Scientist: The site on this bacterial acylphosphatase features a loop proline, with several arginines and a glycine-containing loop nearby. How does a nanobody meet such a surface?

The target sequence: MSTDGKTIRVVIRGRVQGVSYRAWTKKQADRHGVAGWVRNLPDRTVEALFSGPAEAVDALLAACRRGPFAARVDGIEVSEEAEPAPGAGFNIRA

The starting nanobody, numbered sequentially rather than by an antibody scheme: QVQLQESGGGLVQAGGSLRLSCAASGSGRRIDNMGWYRQAPGKQRELLASITRNRRTYYADSVKDRFTISRDNAKNTVYLQINSLKPEDTAVYYCNSDAADLSGDEDEYWGQGTQVTVSS

Structure prediction before any mutation:
């Protein structure tokens, strides 16, 4: 099933690993109904893919600029993806 | 909680090599990313190399042609092979790790450090 929407890939910089950023992101994605995934990269950044209705994806991205309590988000690189949504649900990935 | 124990530091002549090890122990958490930092006196701590559980790696540009990170997931141990050592590599080397529970709640852990001294 496909719907009109938006798929973005993000790379999040700052104090964003070791602060439960991935778990927080999954809770936010589930709340907004956004599919995709989030993972820690070895360069200490967090990478994610957000796929869903454009307004939900934009709301999730805005929330990620704040992050969970212990995080400090210094910047987010955003790329649009042409690929279809990865399916239902949002998962923490290795 | 998680405890990190570094070993393998010491005094070595320029051009030499050392292999640093860091074993993680503790209960209740899964060890995720592991990495190595160093700090020379009066300098900021710098990230040298990091490795994920599925062995994806990162190296700082300053060391990427001389240092190699690896890990043994069964032992929760990360290694740093440091070759072609120079006097400017003299520093305390720190192991770092993230550890998470099943919900993804995580904390960052640091070892106490191991001294590497490179003589000319």

Colleague: The structures here are computer models, and every effect on binding is predicted from them, not measured. Each mutant is compared with the template, the best design so far.

Scientist: Take R56S with E106Q. The binder's Arg56, in CDR2, lies against target Pro42, near the like-charged Arg39. Its Glu106, in CDR3, hydrogen-bonds to the target's Gly18 and Ser20 backbone and forms a salt bridge with Arg22.

Colleague: The pair is predicted to be very harmful, and no reliable binding pose emerges. Glutamine lacks the charge for that bridge, but either replacement could be responsible.

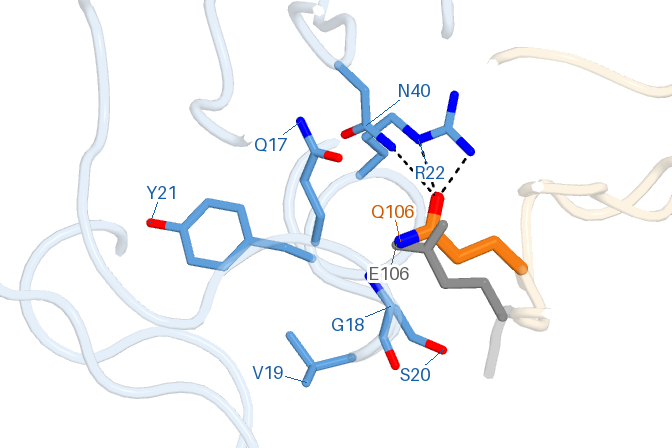
E106Q by target Gly18, Ser20 and Arg22, with the old side chain gray, the new one orange and target residues blue. These views use one predicted model apiece and draw its polar contacts as dashes; some don't hold up in repeat predictions, and the text doesn't count them.

Scientist: And D32R with E106Y? Both Asp32, in CDR1, and Glu106 pair with the target's Arg22.

Colleague: Predicted binding is sharply reduced, with no dependable pose. Arg22 loses two acidic partners and may face a positive charge instead.

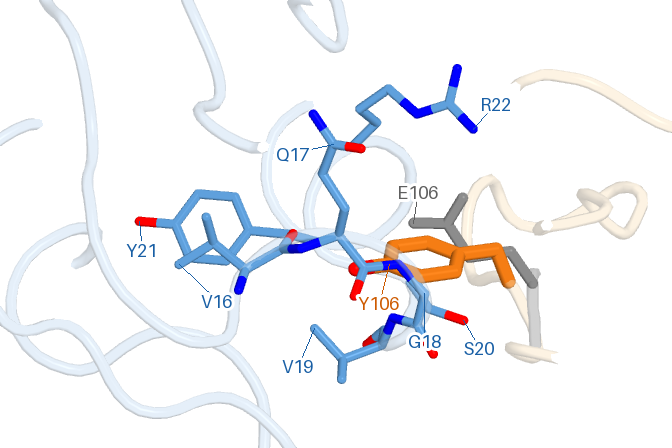
E106Y beside target Gly18, Ser20 and Arg22.

Scientist: What about R53S with E106D? Arg53, in CDR2, has no steady contact, while Glu106 holds the target's Gly18–Ser20 loop and Arg22.

Colleague: The modelled interaction gets stronger, and this becomes the template. Asp106 keeps the salt bridge and hydrogen-bonds to the backbone of all three loop residues, now including Val19. Ser53 grazes target Ala94. The binder's Asp105 gains a hydrogen bond to Ser20, and its Asn33 one to the Leu41 backbone. The shorter acid may fit the loop's amides better, though Ser53 could contribute.

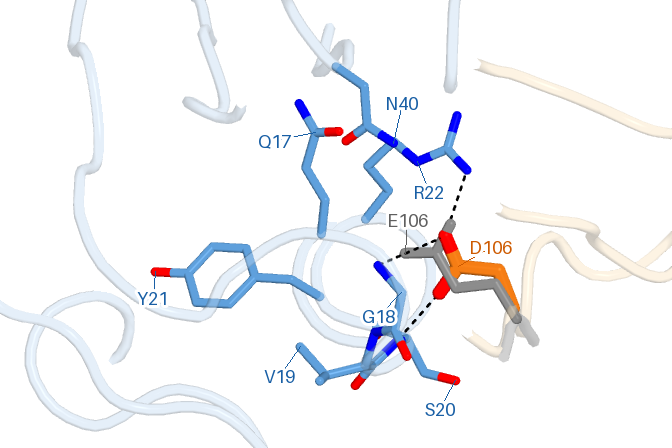
E106D beside target Gly18, Val19, Ser20 and Arg22.

Scientist: Suppose we combine S50A and R56I in CDR2. Ser50 touches target Pro42 and hydrogen-bonds to its backbone. Arg56 now rests against Arg39 and bonds to the Asn40 backbone.

Colleague: That is expected to reduce affinity greatly. Both new side chains touch Pro42, but neither can hydrogen-bond, and binder Asn33 loses its bond to target Gln17. Nonpolar contact apparently cannot compensate.

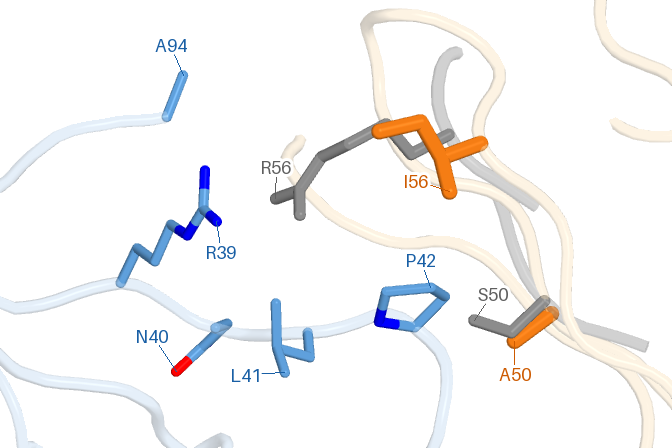
R56I and S50A near target Arg39, Asn40 and Pro42.

Scientist: What does D98P do? Asp98, in CDR3, forms a salt bridge with target Arg44.

Colleague: The modelled interaction gets much weaker, and the pose is uncertain. Besides removing the charge, proline restricts the backbone, which might distort CDR3.

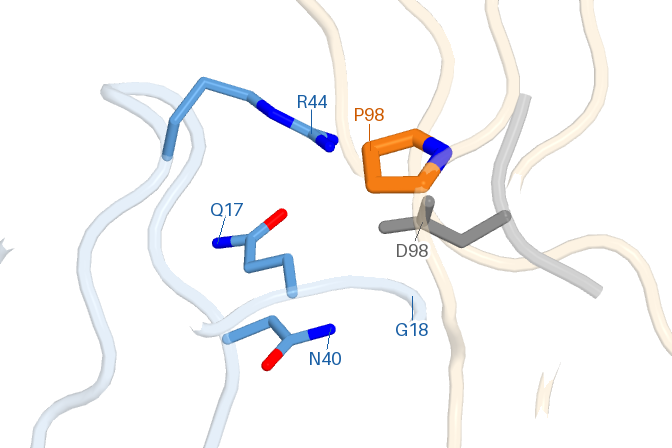
D98P near target Gln17, Asn40 and Arg44.

Scientist: How about T52V with Y58I? The binder's Thr52 and Tyr58 both sit against target Pro42, and Tyr58 also meets Asp43.

Colleague: Predicted binding is heavily reduced, without a trustworthy pose. Aromatic rings stack well against proline, so isoleucine may be a poor substitute, although the lost threonine hydroxyl could matter too.

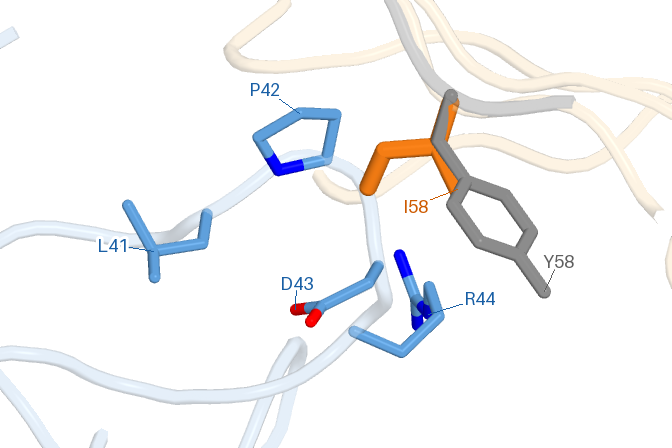
Y58I beside target Pro42 and Asp43.

Scientist: Consider N33D with D98G. Asn33, in CDR1, hydrogen-bonds to the target's Gln17 and Leu41 backbone, and Asp98 pairs with Arg44.

Colleague: This mutant is predicted to be very harmful. Asp33 only skims the target and Gly98 has no stable contact. Binder Leu47 settles against Arg44, but Ser50 loses its packing with Pro42. Aspartate cannot donate hydrogen bonds as asparagine does, which may be part of it.

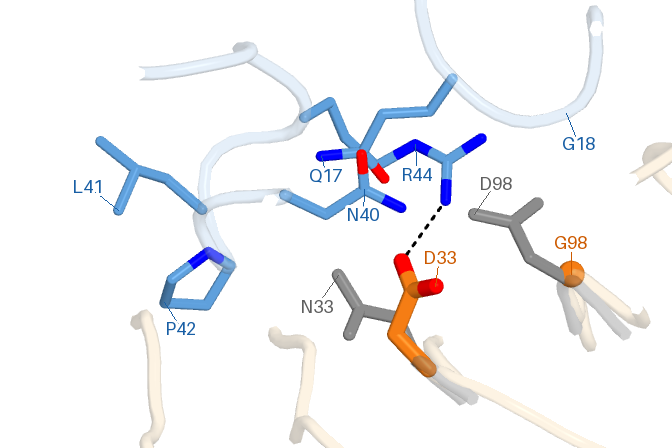
N33D and D98G near target Gln17, Leu41 and Arg44.

Scientist: And N96Q alone? Asn96, in CDR3, just brushes target Arg44.

Colleague: Predicted binding is essentially unchanged, so the template stays. The longer amide makes the same marginal contact.

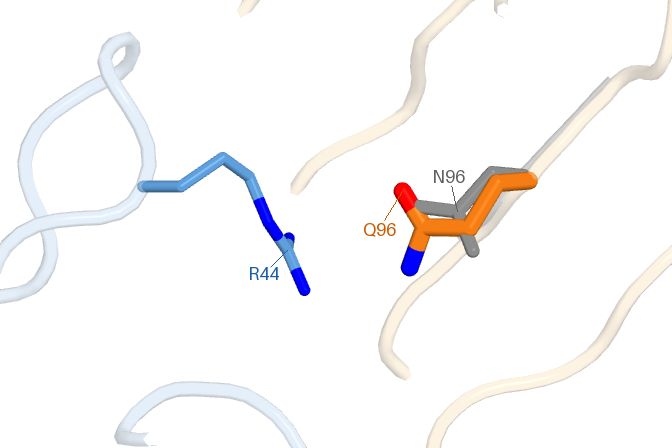
N96Q beside target Arg44.

Scientist: What if R30I accompanies N96Q? Arg30, in CDR1, has no steady contact, and Asn96 has only its light one with Arg44.

Colleague: The combination is predicted to be harmless but no help, and is not kept. Ile30 stays clear of the target, while Gln96 again grazes Arg44.

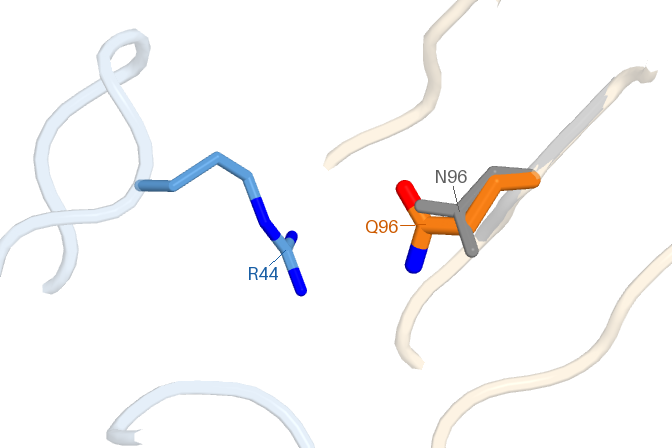
N96Q and the target's Arg44.

Scientist: Then N96Q with D98G, changing both the binder's light contact with Arg44 and that salt bridge?

Colleague: Together they are expected to enhance affinity, and both enter the template. Gln96 still brushes Arg44, Gly98 makes no lasting contact, and Asn33 loses both hydrogen bonds. Framework Leu47 now lies against Arg44, but the contacts don't really explain the gain. Evidently this bridge is dispensable, which casts suspicion on proline and Asp33 in the earlier mutants.

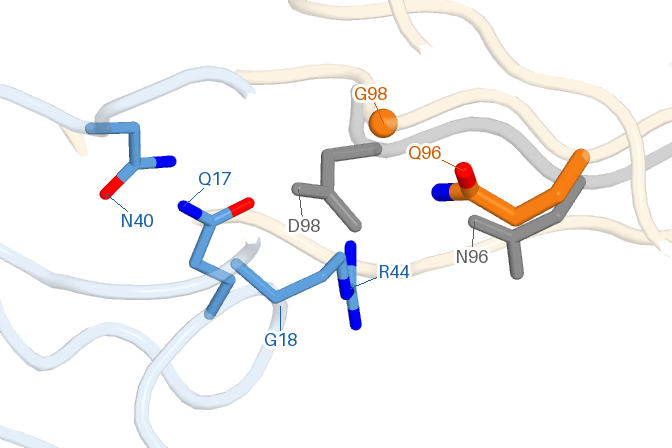
D98G and N96Q near target Gln17, Asn40 and Arg44.

Scientist: What happens with D105T? Asp105, in CDR3, nestles against target Ser20 and hydrogen-bonds to it.

Colleague: The modelled interaction gets far weaker. Thr105 makes only glancing contact with Ser20 and Ala23. The carboxylate probably offers a hydrogen bond that threonine's hydroxyl cannot reproduce here.

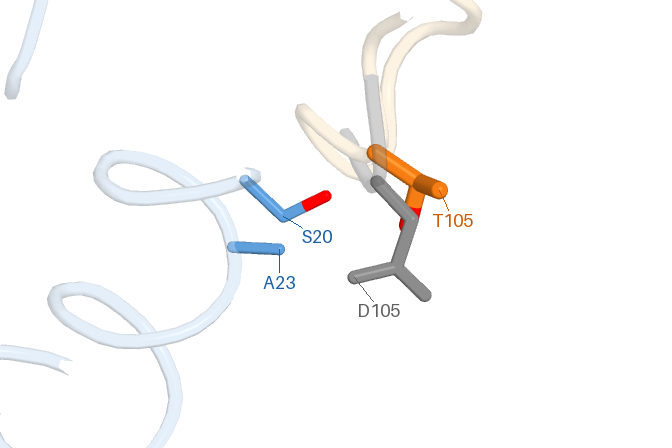
D105T beside target Ser20 and Ala23.

Scientist: And N54K with Y58G? Asn54, in CDR2, skims target Ala94, and Tyr58 covers Pro42 and Asp43.

Colleague: A large drop in affinity is expected, and no convincing pose appears. Glycine removes the ring entirely, while lysine adds positive charge near an arginine-rich site. Either could hurt.

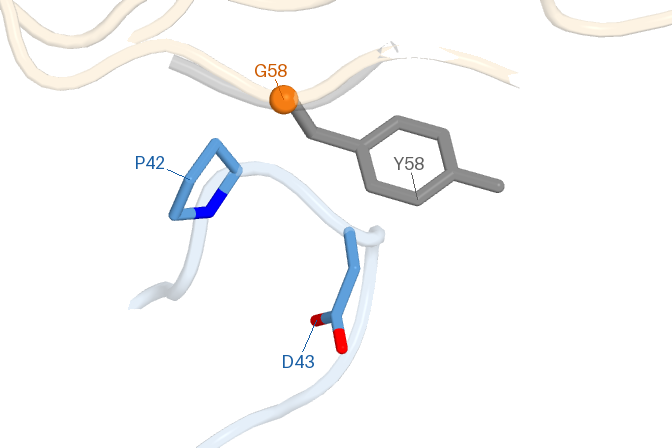
Y58G beside target Pro42 and Asp43.

Scientist: How does R30I fare alone? In this template, the binder's Arg30 sits near the target's Arg22.

Colleague: It is predicted to be helpful and joins the template. Ile30 makes no steady contact, so the likely benefit is relief of repulsion. That fits the earlier neutral result, when Arg30 showed no such proximity.

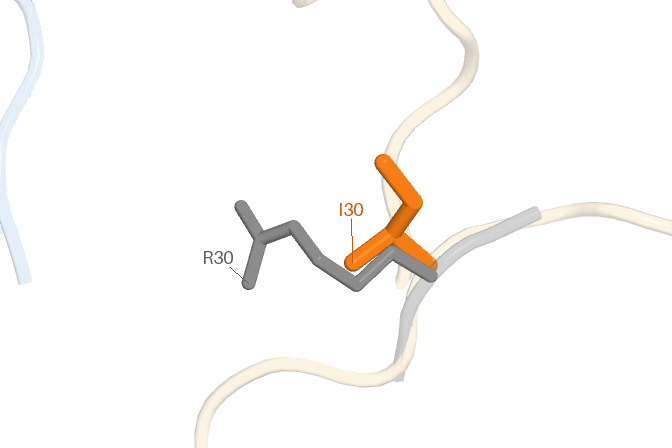
R30I, with no target residue close enough to draw.

Scientist: Take R56D with D106E. Arg56 is close to target Arg39, and Asp106 holds the Gly18–Ser20 backbone and Arg22.

Colleague: Predicted binding is greatly reduced. Asp56 hardly reaches Arg39 or Pro42 and forms no salt bridge. Glu106 keeps its bridge but makes fewer hydrogen bonds to the loop, and binder Asp105 loses its packing with Ser20. The longer acid may fit less well, though position 56 could share the blame.

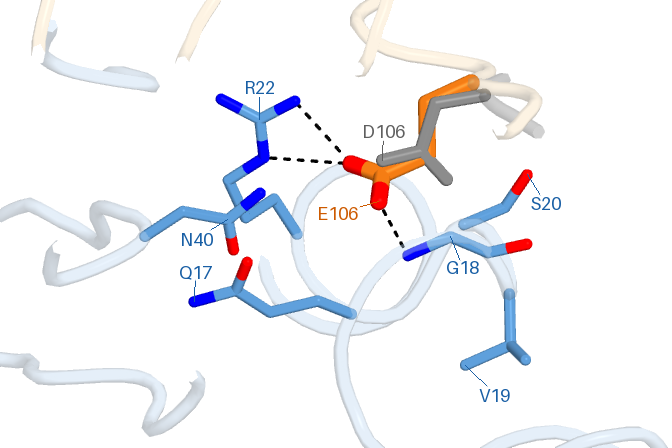
D106E beside target Gly18, Val19, Ser20 and Arg22.

Scientist: What of Q96E? The binder's Gln96 lightly touches target Arg44.

Colleague: It is expected to reduce affinity, even though Glu96 forms a salt bridge with Arg44. Perhaps stripping water from the acid costs more than the pairing returns, since binder Glu108 already serves that arginine.

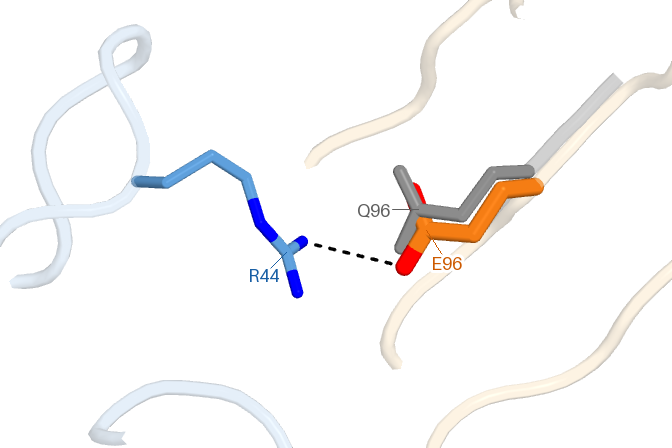
Q96E beside target Arg44.

Scientist: And Y58N with D107Y? Tyr58 rests against target Pro42 and Asp43, while Asp107, in CDR3, grazes Gly18.

Colleague: The modelled interaction gets much weaker, with no reliable pose. Asparagine lacks the broad aromatic face, and Tyr107 might crowd the target loop.

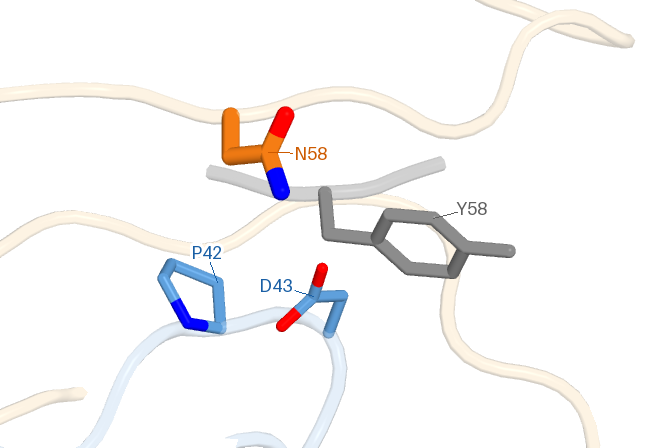
Y58N beside target Pro42 and Asp43.

Scientist: What does S103F do? Ser103, in CDR3, just reaches target Ala23.

Colleague: Predicted binding is about the same, and the template is unaltered. Phe103 only brushes Ala23 and Ile92, apparently finding no pocket to fill.

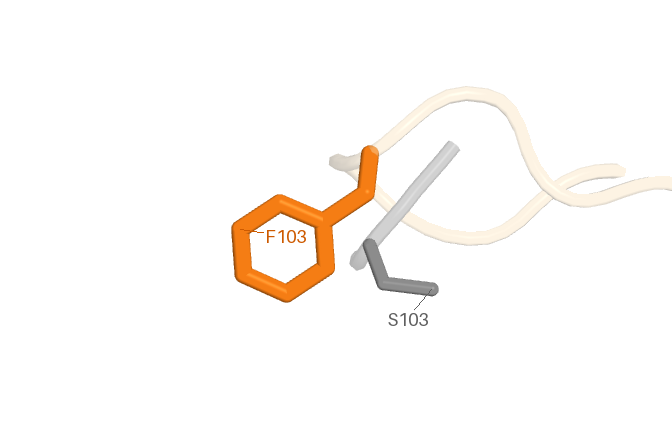
S103F, with no target residue near enough to be shown.

Scientist: How about Y58I with D106F? These binder positions contact the target's Pro42 and Asp43, and its Gly18–Ser20 loop and Arg22, respectively.

Colleague: The pair is predicted to be severely harmful, leaving no credible pose. Phenylalanine offers neither the charge nor the side-chain hydrogen bonds of aspartate, and the ring over Pro42 goes too.

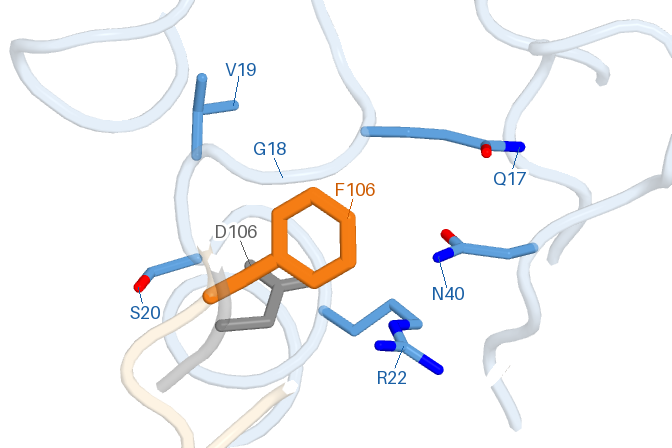
D106F beside target Gly18, Val19, Ser20 and Arg22.

Scientist: Which design comes out best overall?

Colleague: The one carrying R30I, R53S, N96Q, D98G and E106D. Its predicted binding is greatly improved over the start, and its modelled interface is confident.

Its sequence: QVQLQESGGGLVQAGGSLRLSCAASGSGRIIDNMGWYRQAPGKQRELLASITSNRRTYYADSVKDRFTISRDNAKNTVYLQINSLKPEDTAVYYCQSGAADLSGDDDEYWGQGTQVTVSS

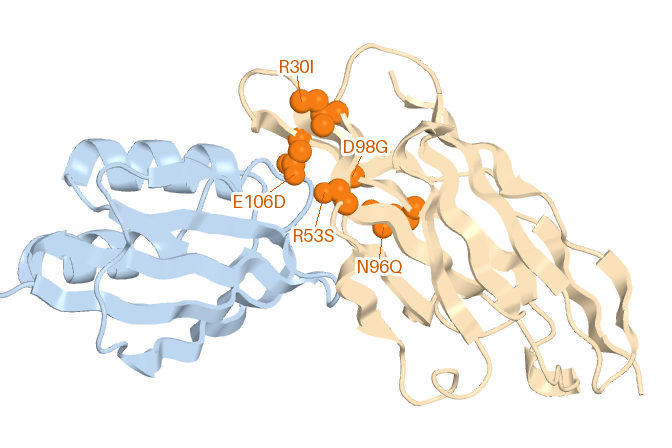
The final complex, with the target pale blue, the binder pale orange and side chains that differ from the start as orange spheres.

Scientist: So what does this target want from a binder?

Colleague: The predictions favor a short acid at binder position 106, meeting the target's Gly18–Ser20 backbone and Arg22, with Asp105 bonding to Ser20 and Asp32 also pairing with Arg22. Around target Pro42 they favor Tyr58's ring, the small polar Ser50 and Thr52, and Asn33 bonding to the Leu41 backbone. Arg56 is worth keeping despite nearby Arg39. Of these positions, only 105 is changed in isolation, so the other assignments are less certain.

Target Arg44 seems well served by the binder's Tyr37 hydrogen bond, Leu47 packing and Glu108 salt bridge, with a neutral amide at 96 and glycine at 98. The predictions argue against an acid at 96, proline at 98, positive charge near Arg22, and giving up the ring at 58 or the acids at 105 and 106.